Designing a nanobody against a DUF3144 domain-containing protein

The target is a DUF3144 domain-containing protein from Gammaproteobacteria.

Target sequence: MTAPKTDDDLYWDQVDAFLEQANNACDNADPGVVAAALLNAAARFNAFVVAHASLDKKEFADDVEGTTHFISGRFRDQLKAHMEDYRDHYAELIGTREHPEG

Starting nanobody, numbered sequentially along the chain: QVQLVESGGGLVQAGDSLRLSCAASGLTSRLLKMGWFRQAPGREREFVASILVIYEITYGTDSVKGRFAISRDNAKNTMYLQMNSLKPEDTAVYYCAAKVLDKNLKTKLYWGQGTQVTVSS

The two are predicted to dock like this:
Amino acid sequence: MTAPKTDDDLYWDQVDAFLEQANNACDNADPGVVAAALLNAAARFNAFVVAHASLDKKEFADDVEGTTHFISGRFRDQLKAHMEDYRDHYAELIGTREHPEG
Amino acid sequence: QVQLVESGGGLVQAGDSLRLSCAASGLTSRLLKMGWFRQAPGREREFVASILVIYEITYGTDSVKGRFAISRDNAKNTMYLQMNSLKPEDTAVYYCAAKVLDKNLKTKLYWGQGTQVTVSS
């Protein structure tokens, strides 16, 4: 038996599961469409999480703008970090030669 | 059973500071959000400030922005409200509230007993 997974391990496992689902969806849809759909789904689910956690309707409604800005900023930072990772490891992650097999 | 116990209230003068604490105990389910509400005599209970646990997003109502700061000690399940530049209109009973998610993905809102804050001019 291995040690129980930490909360951090479970988070990254879930990230990987979502990525695997997105990769599988690309078998039947344009990757750009899959990426756009995932972004919309993430926005909807985060809105649900915030609303579900809210203490009352007015508290939730009054902080829509602030919550939206915070979560959007979190996504911007995550996207930038991943874009920089691809930039810094381009040959490893993408490759240095074009392949016609696609 | 979830219990919320406020402390730190008292009588102070305008311009003074106070720090309120809310200790949560009996948490057997996931804590989603904690916050402070206040109620002055003859008025409806109003929202003051909150913290969304997963992202640690804080929010304070307009009348307290820049003066009050909410924070949380995750290790002790204790939330704090630092109240600076207190005004007589801040006089109220302050209540801690917590939203908790049970195993069935249903939520329940718990309230503390309240702590009196009185700000004299």

Every structure and binding outcome here is a computed prediction, and none has been measured.

1. What happens with S50H, when the binder's Ser50 in CDR2 hydrogen bonds to the target's Glu59? The variant is a poorer predicted binder than the starting design, which remains the reference. The model cannot place it reliably on the target. Histidine's ring may be too large to make the bond that serine's short hydroxyl arm makes.

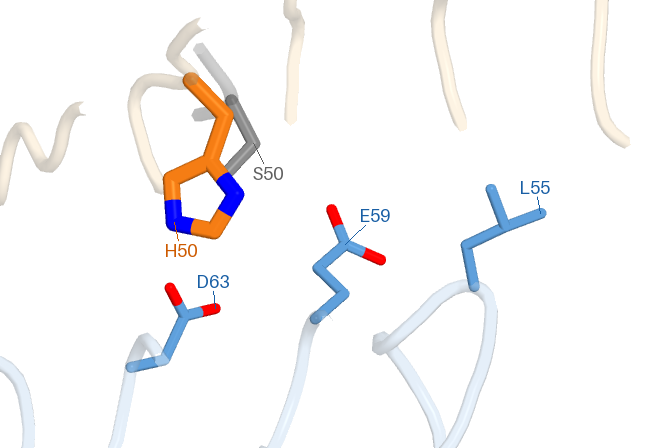
S50H beside the target's Leu55, Glu59 and Asp63, with the old side chain in gray, the new one in orange and target residues in blue. The close-ups each come from a single predicted structure, whose polar contacts are dashed; the text follows the consensus of the predictions, so the two can differ.

2. The binder's Gly35, in CDR1, just grazes the target's Leu55, so what does G35D do? It is predicted to weaken binding and is dropped. No dependable binding arrangement emerges. Aspartate probably crowds a tight spot, while bringing negative charge near a greasy leucine and the target's acidic Glu59.

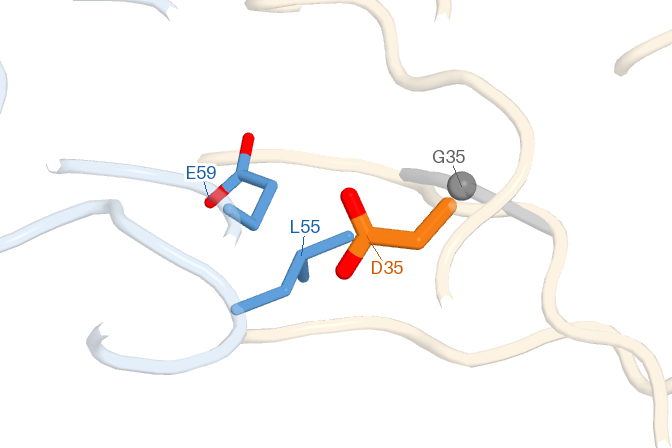
G35D, overlaid on the earlier design's pose, with the target's Leu55 and Glu59.

3. How do Y55R, Y59N and T107L fare together? The binder's Tyr55 hydrogen bonds to the target's Asn46 and lies against Phe70, Ile71 and Arg74. Its Tyr59 rests on the target's Asp62 and Asp63, and its Thr107 on His52. The variant ranks worse and is set aside. Its placement is uncertain, and no single mutation can be blamed, although losing the aromatic rings plausibly costs contact surface.

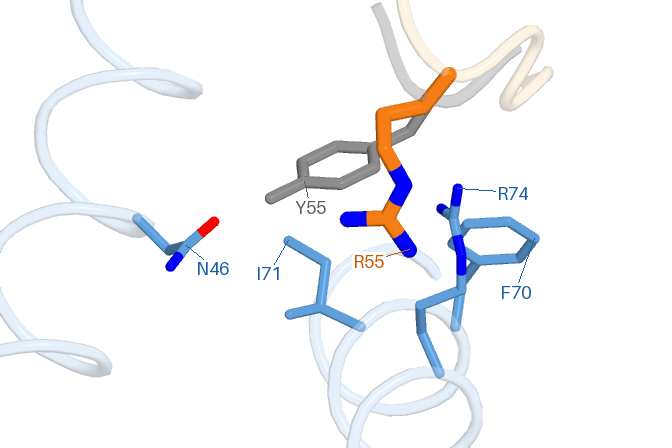
Y55R, overlaid on the earlier design's pose, with the target's Asn46, Phe70, Ile71 and Arg74.

4. What about R30T with T107S, given that the binder's Arg30 in CDR1 has no lasting contact and Thr107 in CDR3 leans on the target's His52? The modelled interface improves, and this variant becomes the reference. Ser107 keeps that contact and adds a hydrogen bond to His52, while Thr30 stays clear of the target. Shedding a methyl group may let the hydroxyl turn toward the histidine, but either mutation could be responsible.

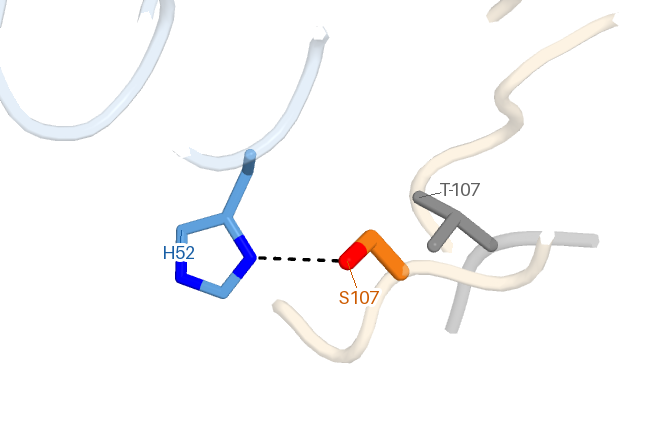
T107S next to the target's His52.

5. The binder's Leu52, in CDR2, only brushes the target's Val50 and Ala53. What follows from L52K? The variant is a far poorer predicted binder, so the reference stands. The model finds no convincing way to dock it. The binder's Lys33 already forms a salt bridge with the target's Glu59, and a second lysine may compete for the same space and charge.

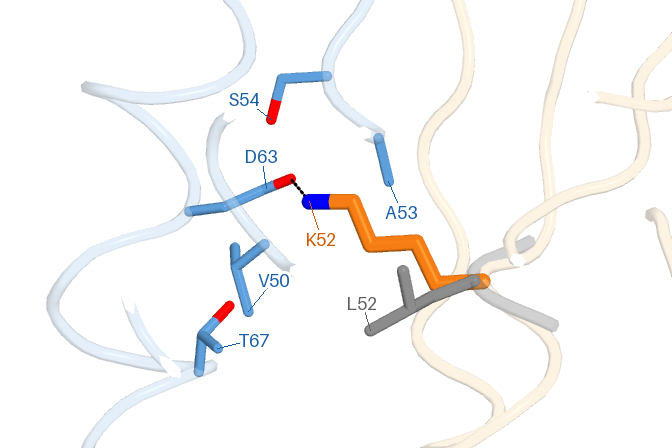
L52K among the target's Val50, Ala53, Ser54, Asp63 and Thr67.

6. In the reference, the binder's Ile57 in CDR2 touches the target's Phe70, so where does I57Y lead? It is predicted to strengthen binding and is carried forward. Tyr57 spreads across the target's Asp63, Gly66, Thr67 and Phe70, hydrogen bonding to Asp63 and the backbone of Thr67. Tyrosine seems to suit this helical surface because its flat ring can lie where glycine leaves room, while its hydroxyl reaches polar partners.

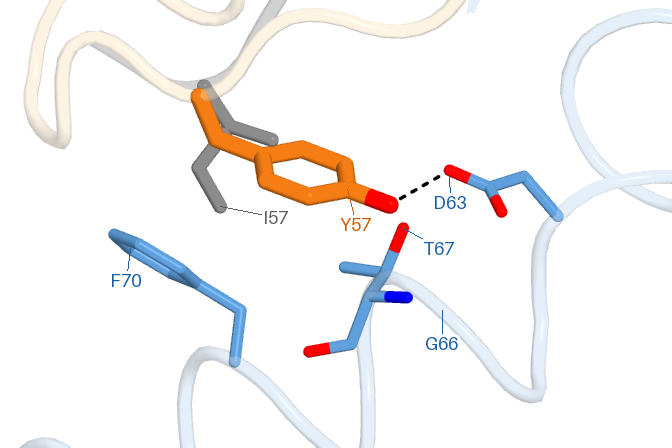
I57Y with the target's Asp63, Gly66, Thr67 and Phe70.

7. What does G35F make of the light contact between the binder's Gly35 and the target's Leu55? This variant ranks worse and is not kept. Phe35 does settle against Leu55, as does the binder's Leu109, and the binder's Leu32 and Leu101 reach the target's His52. But the binder's Lys33 loses Leu55, and its framework residues Phe37 and Phe47 lose Asp56 and Glu59, respectively. The ring appears to wedge its neighbors out of place.

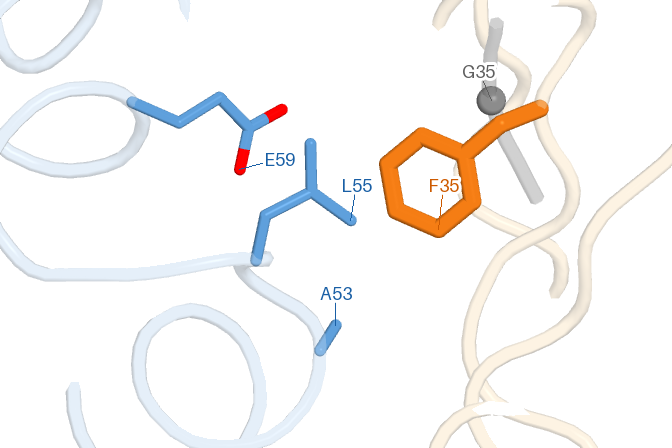
G35F with the target's Ala53, Leu55 and Glu59.

8. With Tyr57 now in the binder, and Leu52 still skimming the target's Val50 and Ala53, how does L52K perform? The modelled interface deteriorates sharply, and the mutation is discarded. Again the complex has no trustworthy arrangement. The binder still carries Lys33, so the suspected competition remains.

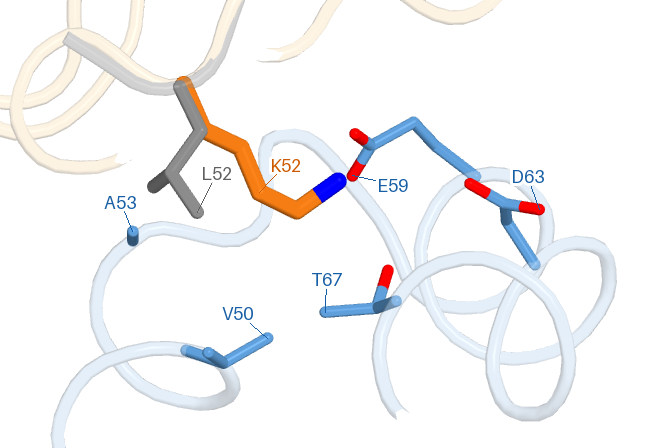
L52K, overlaid on the earlier design's pose, with the target's Val50, Ala53, Glu59, Asp63 and Thr67.

9. What comes of pairing Y57K with L109T? The binder's Tyr57 covers the target's helix from Asp63 to Phe70, and Leu109 in CDR3 lightly touches Leu55. The pair is predicted to impair binding severely, leaving the reference unchanged. The variant cannot be positioned with confidence. Losing both an aromatic surface and a hydrophobic neighbor for Leu55 could explain this, though this variant cannot separate the effects.

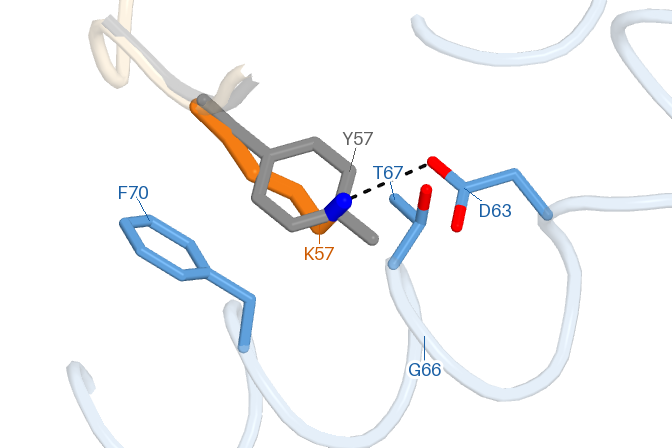
Y57K with the target's Asp63, Gly66, Thr67 and Phe70.

10. The binder's Leu32, in CDR1, sits against the target's Ala53. What is the effect of L32F? The result is a poorer predicted binder, and leucine stays. Phe32 keeps Ala53 and also reaches the target's Val49, so the contacts do not explain the decline. Touching more of the target need not mean fitting it better.

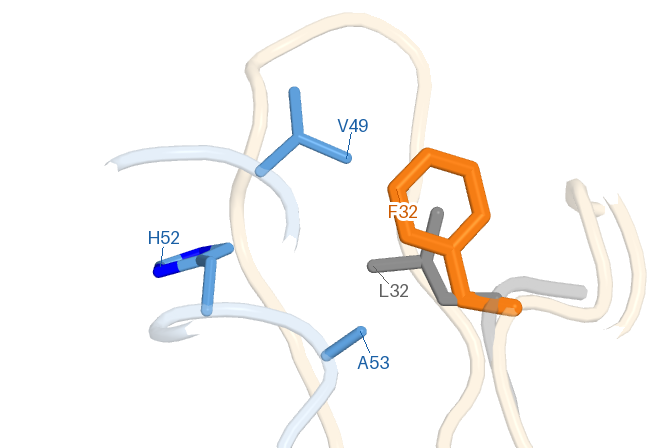
L32F near the target's Val49, His52 and Ala53.

11. And what of Y57K alone, replacing the binder tyrosine that bonds to the target's Asp63 and Thr67 and covers Gly66 and Phe70? It ranks worse, and the reference holds. Lys57 retains only Phe70 and forms no salt bridge with Asp63. The binder's Leu32, Leu101 and Ser107 pick up contacts with the target's His52, apparently too little to replace the ring and hydroxyl. The drop is smaller than in variant 9, suggesting that L109T added to the cost there.

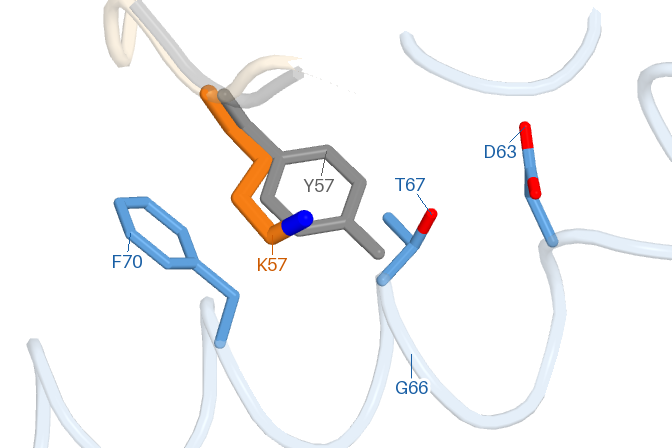
Y57K against the target's Asp63, Gly66, Thr67 and Phe70.

12. The binder's Leu101, in CDR3, makes no consistent contact with the target, so how does L101I turn out? The variant is a better predicted binder and takes over as the reference. Ile101 rests against the target's His52, which also gains contact with the binder's Leu32 and a hydrogen bond from Ser107, intermittent in the models so far. The binder's Tyr57 slips off Gly66. Isoleucine branches closer to the backbone, which may steady the loop around the histidine.

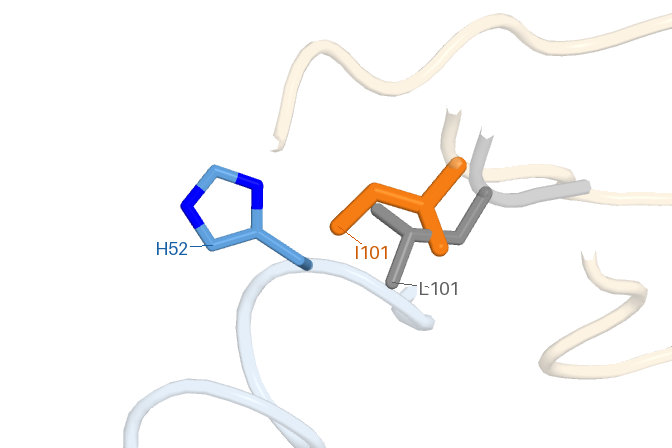
L101I beside the target's His52.

13. What happens when Y55S accompanies Y59F? The binder's Tyr55 bonds to the target's Asn46 and contacts Phe70, Ile71 and Arg74, while Tyr59 lies on Asp63. The mutations are predicted to weaken binding greatly, and neither is retained. Ser55 keeps only Phe70, whereas Phe59 still covers Asp63 and adds Asp62. The binder's Tyr57 gains a hydrogen bond to the Gly66 backbone, but its Leu32 and Ser107 lose their hold on His52. The missing ring at binder position 55 is the likelier cause, though it is not tested alone.

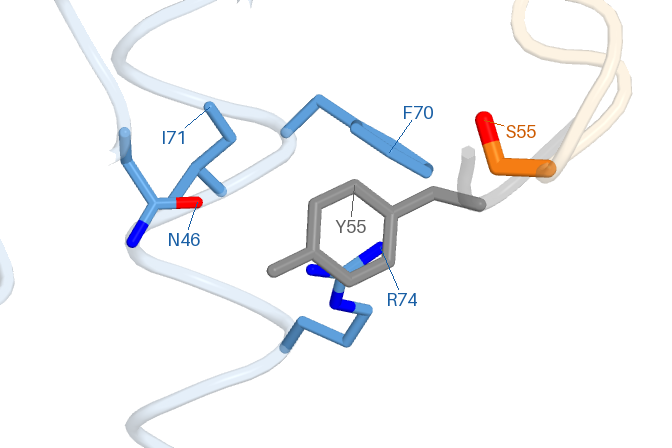
Y55S with the target's Asn46, Phe70, Ile71 and Arg74.

14. How does the combination of L52N, Y55F and S107M behave? The binder's Leu52 grazes the target's Val50 and Ala53, Tyr55 bonds to Asn46 beside Phe70, and Ser107 bonds to His52. It ranks far worse and goes no further. No reliable complex is modelled. Removing the hydroxyls that bond to Asn46 and His52 may matter, as may making binder position 52 polar, but their shares are unknown.

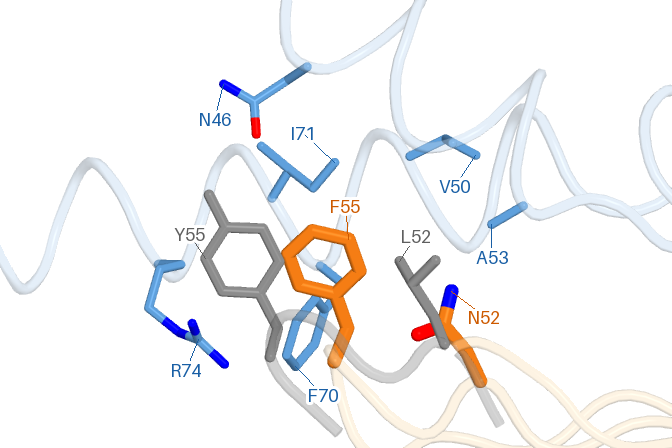
Y55F and L52N with the target's Asn46, Val50, Ala53, Phe70, Ile71 and Arg74.

15. Now that the binder has Ile101, what does L52K do to Leu52's slight contact with the target's Val50 and Ala53? It is predicted to impair binding heavily, so the reference is kept. The docking is again unresolved. The change in CDR3 presumably does nothing to relieve crowding near the binder's Lys33.

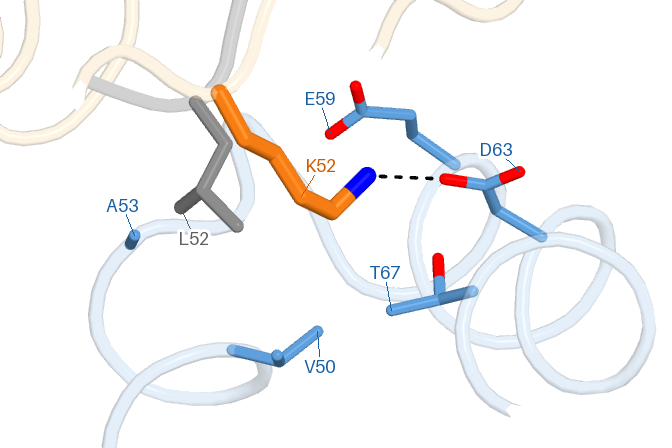
L52K with the target's Val50, Ala53, Glu59, Asp63 and Thr67.

16. What results from L32H, K33V and I101L together? The binder's Leu32 contacts the target's His52 and Ala53, Lys33 lies along Ala53 and Leu55 and pairs with Glu59, and Ile101 touches His52. The modelled interface deteriorates badly, and all three are dropped. Val33 keeps Ala53 and Leu55, but the salt bridge is gone. The binder's His32 and Leu101 make only faint contact and Ser107 loses its bond to His52, although Tyr55 gains Val50. Leaving Glu59 without a positive partner and loosening the hold on His52 probably both contribute.

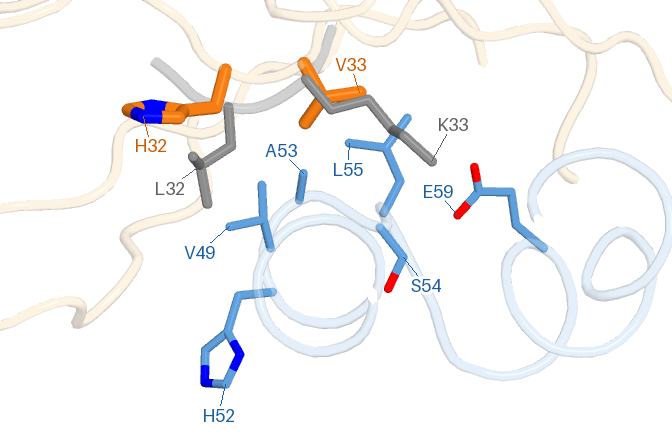
K33V and L32H with the target's Val49, His52, Ala53, Ser54, Leu55 and Glu59.

17. And what of K33G, L52K and I54A together? The binder's Lys33 contacts the target's Ala53 and Leu55 and pairs with Glu59, Leu52 brushes Val50 and Ala53, and Ile54 in CDR2 has no persistent contact. The variant is predicted to improve binding and becomes the reference. Lys52 stretches along the target's Val50, Ala53, Ser54 and Thr67 and takes over the salt bridge to Glu59. Gly33 only grazes Ala53 and Leu55, and Ala54 grazes Arg74. The binder's Tyr55 gains Val49 and Val50 and trades its packing against Arg74 for a backbone hydrogen bond. Since L52K alone ranks far worse each time, removing Lys33 probably makes room for it, though I54A may also help.

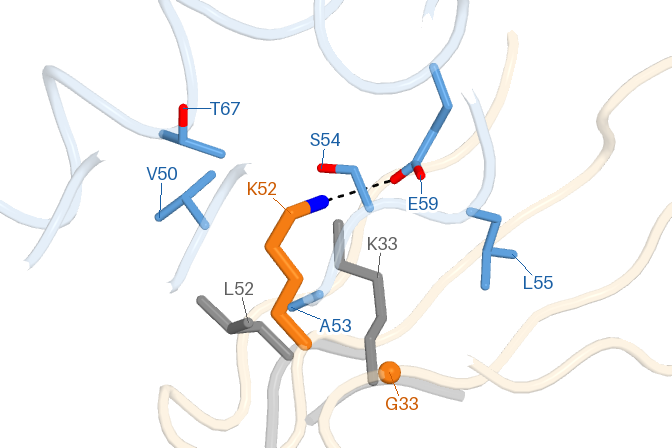
L52K and K33G with the target's Val50, Ala53, Ser54, Leu55, Glu59 and Thr67.

That last variant is the best overall, carrying R30T, K33G, L52K, I54A, I57Y, L101I and T107S. It is a far better predicted binder than the starting design, with a confidently modelled interface.

Final sequence: QVQLVESGGGLVQAGDSLRLSCAASGLTSTLLGMGWFRQAPGREREFVASIKVAYEYTYGTDSVKGRFAISRDNAKNTMYLQMNSLKPEDTAVYYCAAKVIDKNLKSKLYWGQGTQVTVSS

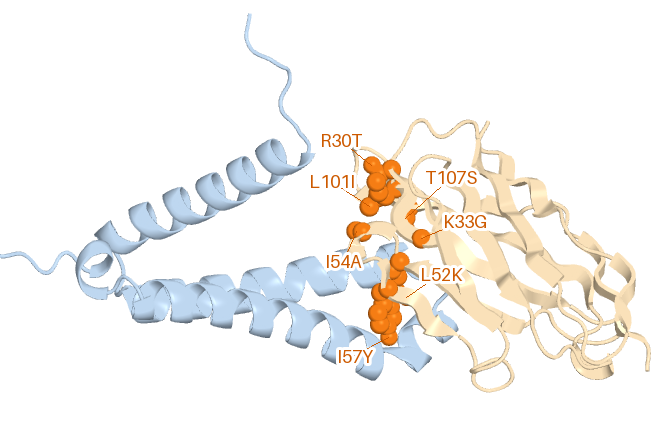
The final complex, with the target in pale blue, the binder in pale orange and side chains that differ from the start as orange spheres.

So what does this target want from a binder? At the target's Glu59, the predictions favor a small hydrogen-bonding serine at binder position 50 and a single lysine partner, best supplied from position 52 alongside glycine at 33 and alanine at 54. Along the helices they favor tyrosines: the binder's Tyr55 bonds to Asn46 and covers Val49, Val50, Phe70 and Ile71, Tyr57 bonds to Asp63 and reaches Phe70, and Tyr59 rests on Glu59 and Asp63.

Around the target's His52, they favor the binder's aliphatic Leu32 and Ile101 with the small hydroxyl of Ser107, while Ile101 and Leu105 also meet the target's Phe48. The target's loop from Ser54 to Asp56 is held by the binder's hydrophobic Phe37 and Leu109 and by Lys99, which bonds to the target backbone.

The predictions disfavor bulk or negative charge at binder position 35, larger rings in place of Leu32 or Ser50, giving up the tyrosines at 55 and 57, and lysines at both 33 and 52. A side chain that ranks poorly alone can still be favored once its neighbors change with it.